Engineer: What is the target, and where does the binder sit on it?

Analyst: It is the competence protein CoiA from Limosilactobacillus reuteri, possibly just one domain of it. The site spans a largely hydrophobic stretch of strand and the surrounding helices and loops.

Engineer: The target sequence is: MLIAVHNDQLVLAENAKSDMAYYCPGCGQGVILRRGKHKITHYAHKKGNDCGFSEGETLEHLKGKKQIYQWAQKHHWNPQLEVYFPTIAQRPDILLEINGHTVAVEFQCSPLSLEKLLARNEGYRQLKIPVWWILGSPYLRNLRNKKMVDYRMKLATQLVVNKKRHSA

The starting design, a 73-residue minibinder, is: MTLDDIAKLMDKMFKVYDKAYGKMTKEEFEKRMESIMANALSDDPDVYVVLNPYVDPKTGKVYGFDPTIAVKL

Computed backbone of the complex, before any changes:
Amino acid sequence: MLIAVHNDQLVLAENAKSDMAYYCPGCGQGVILRRGKHKITHYAHKKGNDCGFSEGETLEHLKGKKQIYQWAQKHHWNPQLEVYFPTIAQRPDILLEINGHTVAVEFQCSPLSLEKLLARNEGYRQLKIPVWWILGSPYLRNLRNKKMVDYRMKLATQLVVNKKRHSA
Amino acid sequence: MTLDDIAKLMDKMFKVYDKAYGKMTKEEFEKRMESIMANALSDDPDVYVVLNPYVDPKTGKVYGFDPTIAVKL
């Protein structure tokens, strides 16, 4: 995670202080500030926590999310990191404002089941928030091969309004 | 394709989506988006965008879409 709460304020991990307590904006649990020579500064949940928002958070995901955030700032799209939507229990990697539209950005660096993809898209649709799926390097390596084509075909053929009929 | 190229593409796609919402069929929307994609991606055949439009089954009109853009960062 690149954002956490301290004294009811959102704090970017790179602006965090080592002697302060930080909390997950979604689950409210305490998080650990991690720094390293070869790691982007970020917050991590403690072991044994059940917060789903820490799943799939690799170094590539953290770096790419930061790059997309900085890019969106350059375009003046008012980007917000990791905003939690309690009504749908979802947290996009980035929330943008483009031409008066609120847009959720999902940066996917690991395999995602079709069921999870459709459920996330349906959640954002209920809020009338368009979603942009940006795929990480595993998907780029497969962009020209059958595996990547099969994944995109699943995305293209599934309509959210037909969710149960297309769960297979 | 660069993040700046993606920014230009996103801006154009939202302008088309604003015109399409509740008004365009899936075929009309996809045709407009394919034109934007052809212009934006002419120099990079490795980039692929999946639009995944949401269509109201009663009217046949677009009411949303989920673009997927392959990006190496």

How do they meet?

Analyst: The binder's first helix lies against the target's Trp71, His75, Trp77 and His101, while its second strand pairs with the target's strand at Trp133. Every structure and outcome here is a computed prediction, not a measurement. The best design so far serves as the parent sequence for each new one.

Engineer: What does D18R do to the binder?

Analyst: It ranks worse. Asp18, in the first helix, rests against the target's His101 and hydrogen-bonds to it. With arginine, no reliable binding mode emerges. A long, positive side chain may fit poorly where a short acceptor sat.

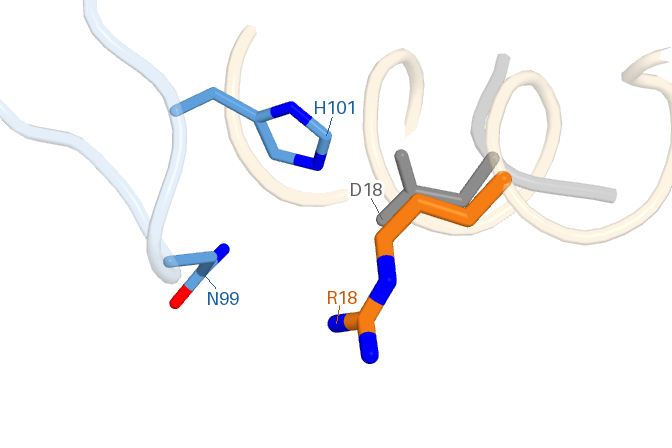
D18R near the target's Asn99 and His101, with the old side chain gray, the new one orange and target residues blue. Here and below, any dashes link polar atoms that lie close in one sampled model; the text counts only contacts that most of the models share.

Engineer: How about D46Y, Y63Q and V71H together?

Analyst: That design also ranks worse, and its placement is uncertain. Tyrosine cannot keep the salt bridge from loop residue Asp46 to the target's Arg144, and histidine puts a polar ring where Val71 meets the target's Ile134. Tyr63 only grazes the target's Arg125. Any of the three could be responsible.

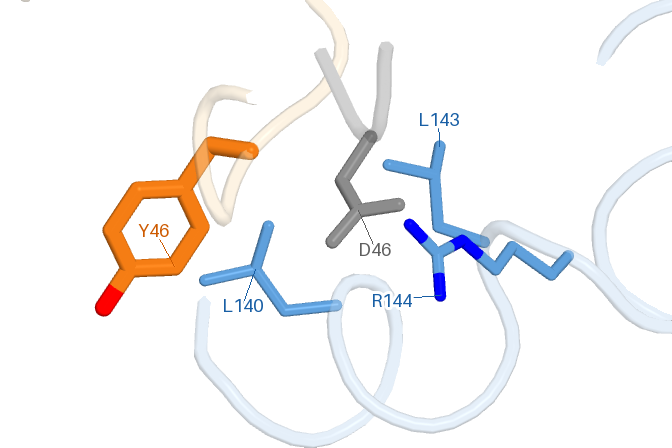
D46Y laid onto the parent's pose, near the target's Leu140, Leu143 and Arg144.

Engineer: And M13F with S42K?

Analyst: The pair ranks better and joins the parent sequence. Neither position, in the first and second helix respectively, touches the target consistently before or after. The binder shifts, and its Val50 leaves the target's Ala156. The contacts don't explain the gain.

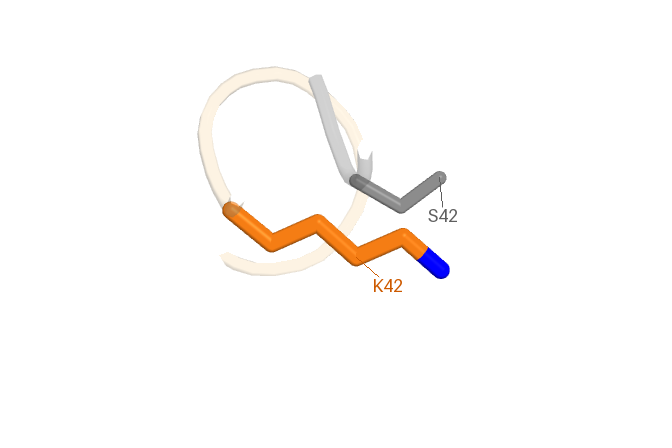
S42K, with no target residue close enough to be drawn.

Engineer: What comes of Y17R and F65Q?

Analyst: A far worse ranking, with no dependable pose. In the parent, Tyr17 leans on the target's His101, and Phe65, in the second strand, brushes the target's Pro130. Replacing both rings with flexible polar chains may cost packing at the interface or within the binder.

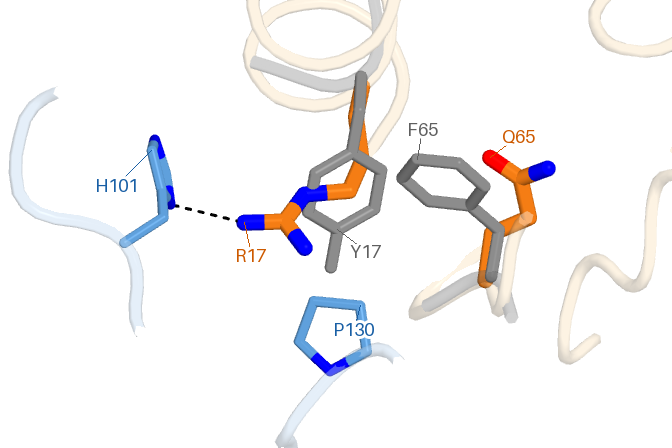
Y17R and F65Q beside the target's His101 and Pro130.

Engineer: What about L73T, at the C-terminus?

Analyst: It ranks worse. Leu73 nestles among the target's Gly64, Ile68 and Phe107, whereas threonine reaches only Phe107. The pose moves, and the binder's Asp66 and Pro67 lose their hold on the target's Val131 and Trp132. Leucine's greasy bulk probably anchors this end of the strand.

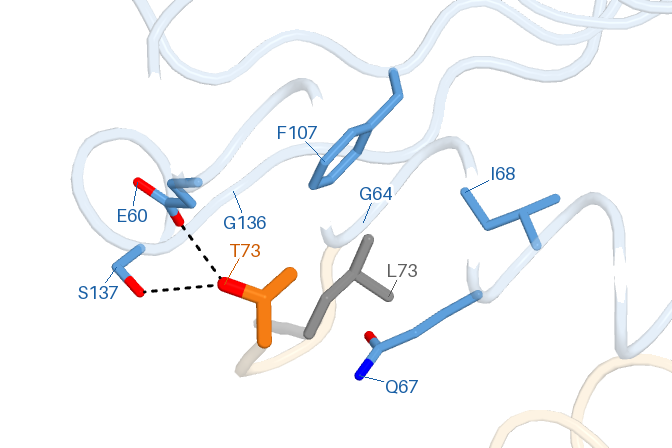
L73T among target residues including Gly64, Ile68 and Phe107.

Engineer: How do F14T, K15R and L73F fare?

Analyst: Far worse, and the complex cannot be modelled with confidence. Phe14 fills a patch formed by the target's Ile98, His101, Val103 and Pro130, which threonine seems too small to cover. Phenylalanine might also crowd Leu73's niche, while Lys15 merely skims the target's Asn99. Their effects can't be separated.

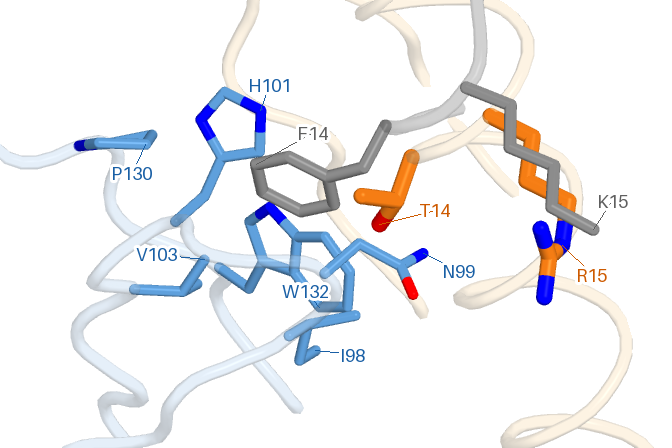
F14T and K15R near the target's Ile98, Asn99, His101, Val103 and Pro130.

Engineer: Take D18G, V50E and Y63T.

Analyst: They rank about level with the parent, which stays. Gly18 loses the hydrogen bond to the target's His101, Glu50 has only a faint touch on the target's Thr157 where valine packed, and Thr63 drifts from the target's Arg125. Meanwhile the binder's Lys15 and Tyr48 settle onto the target's Asn99 and Met153, perhaps compensating.

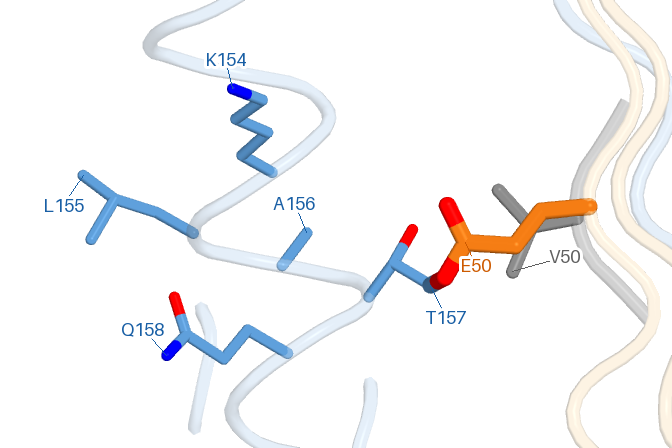
V50E beside the target's Leu155, Ala156 and Thr157.

Engineer: And L51I by itself?

Analyst: It ranks better and is carried forward. Neither side chain at this first-strand position makes a lasting target contact, though the pose shifts. Beta-branched residues suit strands, so isoleucine may steady the binder's fold, but the contacts offer no explanation.

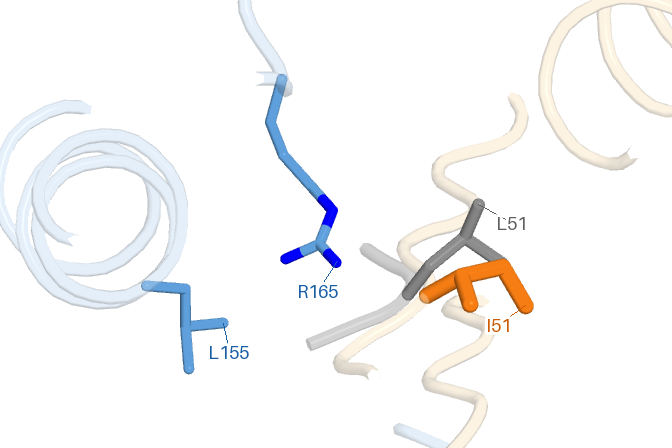
L51I with the target's Leu155 and Arg165.

Engineer: What happens next door, with N52K?

Analyst: The design ranks worse. Asn52 lightly touches the target's Gln158 and Asn162, while lysine lies against the target's Leu159 instead. That firmer contact brings no benefit, possibly because the positive charge sits near the target's Arg165.

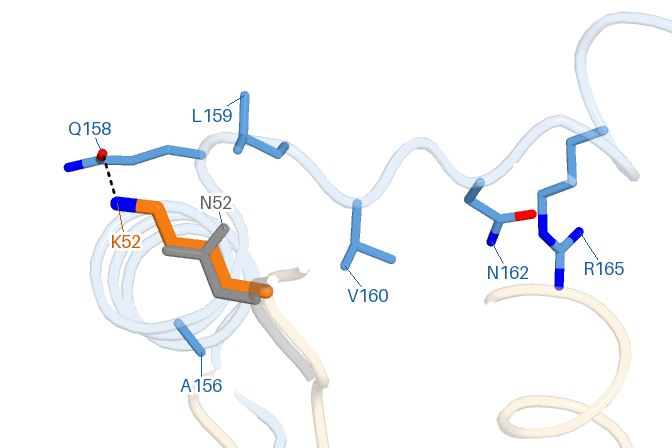
N52K near the target's Gln158, Leu159, Asn162 and Arg165.

Engineer: Where do E30R, E34Y and Y63F land?

Analyst: They rank worse than the parent. Positions 30 and 34, in the second helix, stay clear of the target. Phe63 lacks tyrosine's hydroxyl and loses the slight touch on the target's Arg125, and the pose changes. So small a loss leaves the cause unclear.

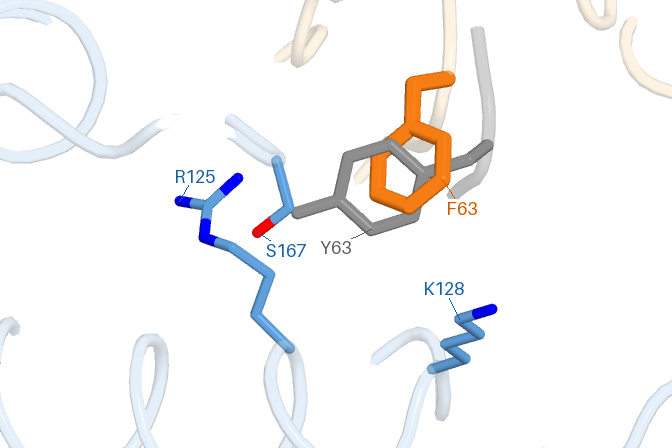
Y63F near the target's Arg125 and Lys128.

Engineer: What about M10I with D18S?

Analyst: That pair ranks far worse, leaving the pose unresolved. Met10 reaches from the first helix to the target's Ile98 and Trp132, and the shorter, branched isoleucine may fit there poorly. Serine also alters Asp18's contact with the target's His101, so this design alone can't assign blame.

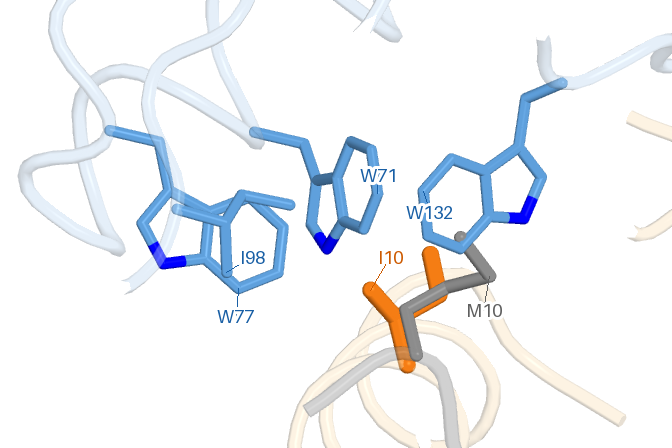
M10I among the target's Trp71, Trp77, Ile98 and Trp132.

Engineer: And N52K combined with G64N?

Analyst: Far worse, with no trustworthy placement. Lys52 again replaces the asparagine near the target's Gln158 and Asn162, a mutation that already hurts alone. The binder's Gly64, in the second strand, has no stable target contact to lose, so the contacts don't account for the larger drop.

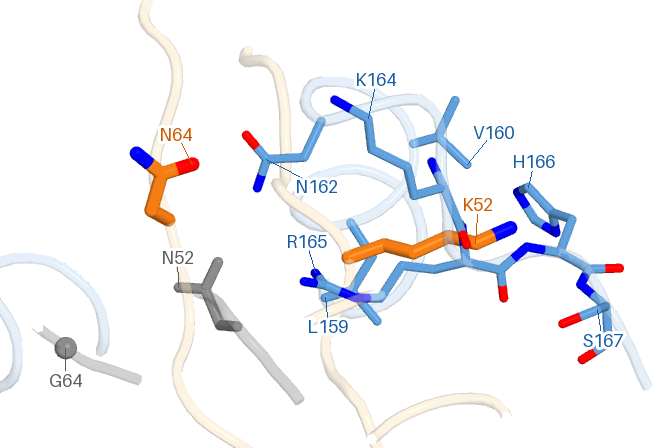
N52K and G64N laid onto the parent's pose, near the target's Leu159, Asn162 and Arg165.

Engineer: How does the set D18S, G64N and I69V do?

Analyst: It ranks better, and all three enter the parent sequence. Ser18 keeps the hydrogen bond to the target's His101. As the pose adjusts, Asn64 and the binder's Tyr17 gain contact with the target's Pro130. Val69 gives up packing against the target's Trp132 but retains backbone bonds to Trp133 and Leu135. No single mutation earns the credit, though Ser18 and Asn64 are evidently tolerable here, which points suspicion at their earlier partners.

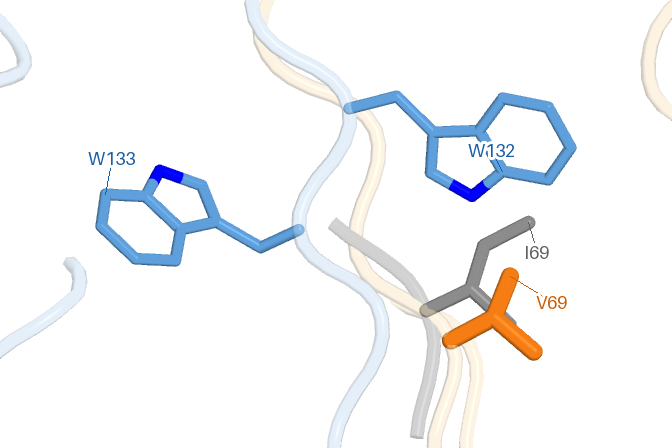
I69V beside the target's Trp132 and Trp133.

Engineer: What follows from F14I and N64L?

Analyst: The design ranks far worse. Of Phe14's target partners, isoleucine keeps Ile98 and loses His101, Val103 and Pro130. Leu64 spreads beyond the target's Pro130 to Arg125, Lys128 and Ile129, without rescuing the design. Both replacements of Phe14 accompany large drops, suggesting that its broad ring matters, although neither comes alone.

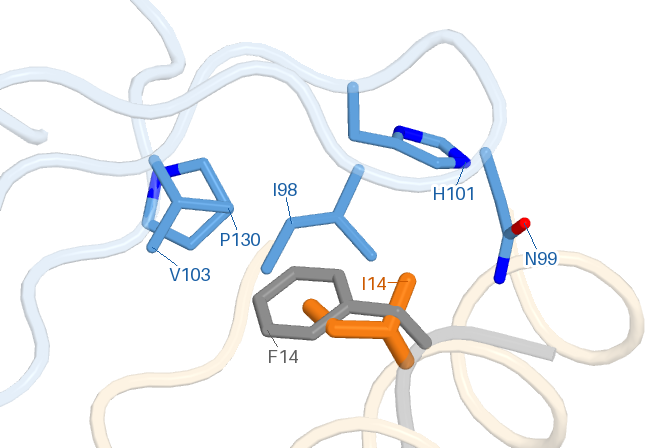
F14I against the target's Ile98, His101, Val103 and Pro130.

Engineer: Consider S18M with M37H.

Analyst: It ranks far worse, and no convincing complex forms in the prediction. Methionine cannot reproduce Ser18's hydrogen bond to the target's His101. Since glycine is tolerated there, bulk is the likelier problem. Histidine also makes the second helix more polar where Met37 rests on the target's Val161, which could matter as much.

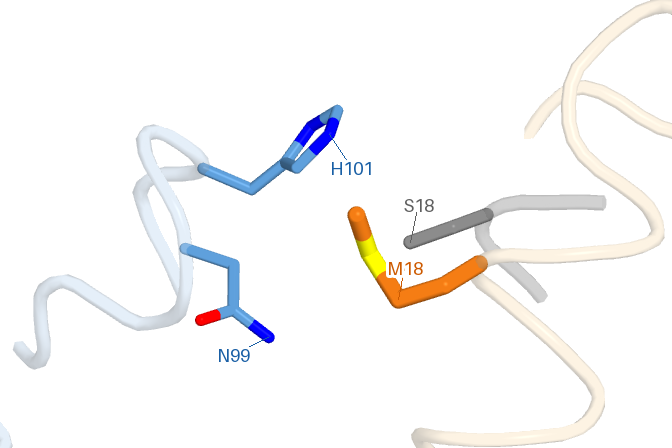
S18M near the target's Asn99 and His101.

Engineer: And K15Q with D66T?

Analyst: This design ranks better and becomes the parent sequence. Gln15, like lysine, just brushes the target's Asn99. Thr66 loses aspartate's hydrogen bond to the target's Val131 backbone, but keeps the packing and adds the target's Met153. A neutral, strand-favoring residue plausibly suits that nonpolar spot, though the two mutations aren't separated. The pose shifts, bringing the binder's Met10 and Asp11 to the target's Trp77 and its Tyr48 to the target's Leu135, while its Asn52 leaves the target's Gln158.

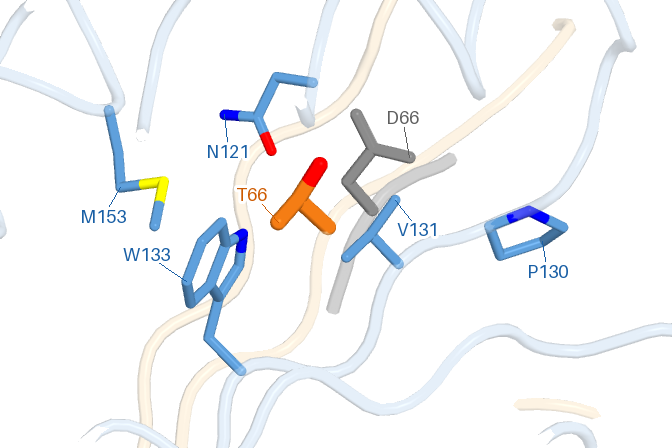
D66T near the target's Val131, Trp133 and Met153.

Engineer: What do M10I, T66D and A70V give?

Analyst: A far worse ranking and an uncertain pose. Met10 now lies against the target's Trp77 and Trp132, and this is another large drop involving isoleucine there. But Asp66 also returns a charge beside the target's Val131 and Met153, and valine adds bulk where Ala70 skims the target's Leu135, Tyr139 and Leu140.

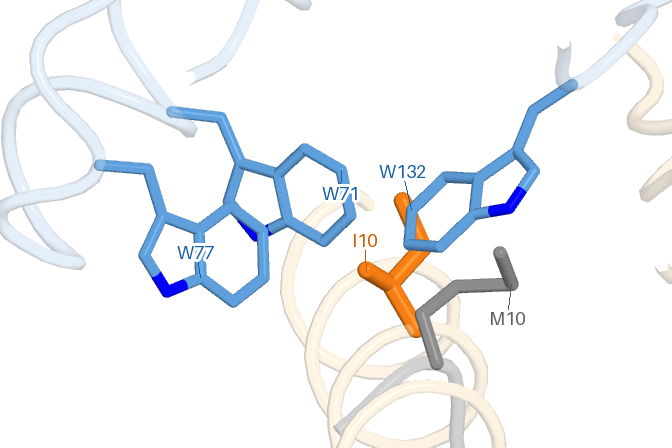
M10I beside the target's Trp71, Trp77 and Trp132.

Engineer: And K12G with T66D?

Analyst: That ranks far worse too, with no settled binding mode. Lys12 has no regular target contact, but glycine may loosen the first helix. Aspartate replaces the threonine resting on the target's Val131 and Met153. Earlier parents dock with Asp66, so its return may not explain the whole fall.

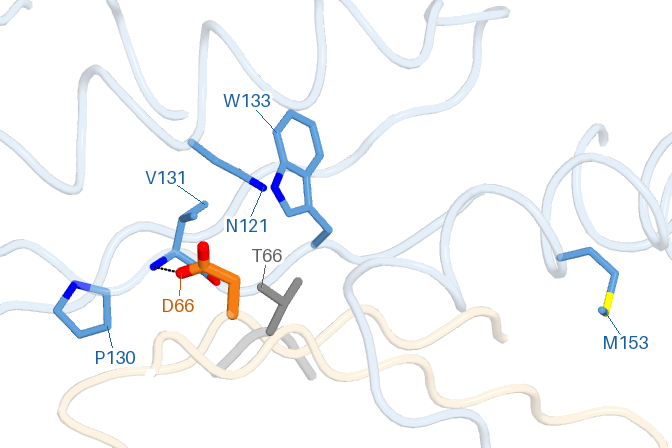
T66D near the target's Val131, Trp133 and Met153.

Engineer: Which design is best overall?

Analyst: The one carrying M13F, K15Q, D18S, S42K, L51I, G64N, D66T and I69V. It ranks far better than the start, with a confidently predicted interface, though whether it really binds is unknown.

Its sequence is: MTLDDIAKLMDKFFQVYSKAYGKMTKEEFEKRMESIMANALKDDPDVYVVINPYVDPKTGKVYNFTPTVAVKL

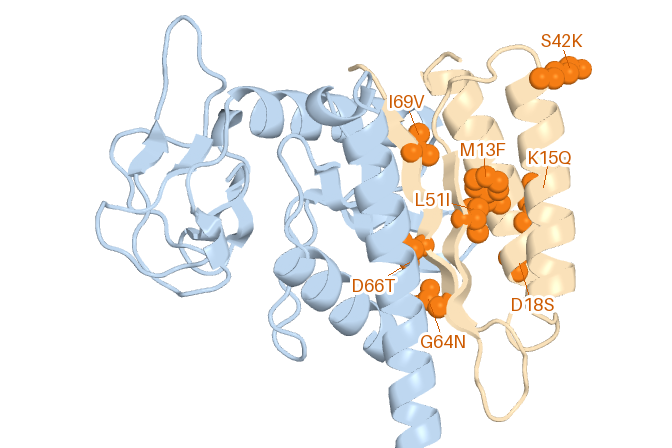
The final complex, with the target pale blue, the binder pale orange and side chains that differ from the start as orange spheres.

Engineer: So what does this target want from a binder?

Analyst: The predictions favor a hydrophobic helix face beside a paired strand. On the helix, Leu3, Ile6, Ala7 and a flexible Met10 cover the target's Trp71, Trp77 and Trp132. Aromatic Phe14 and Tyr17 meet the target's His101 and Pro130, and position 18 appears to suit a small residue, such as serine bonding to the target's Asn99 and His101.

On the strand, binder residues 67, 69 and 71 make backbone hydrogen bonds to the target's Trp133 and Leu135. The favored design has a neutral Thr66 against the target's Val131 and Met153, and Leu73 tucked against the target's Ile68 and Phe107.

The clearest things to avoid are arginine at 18, lysine at 52 and threonine at 73, each of which ranks worse alone. Combined mutations also argue, less firmly, against shrinking Phe14, branching at 10, stripping the rings from 17 and 65, or restoring aspartate at 66.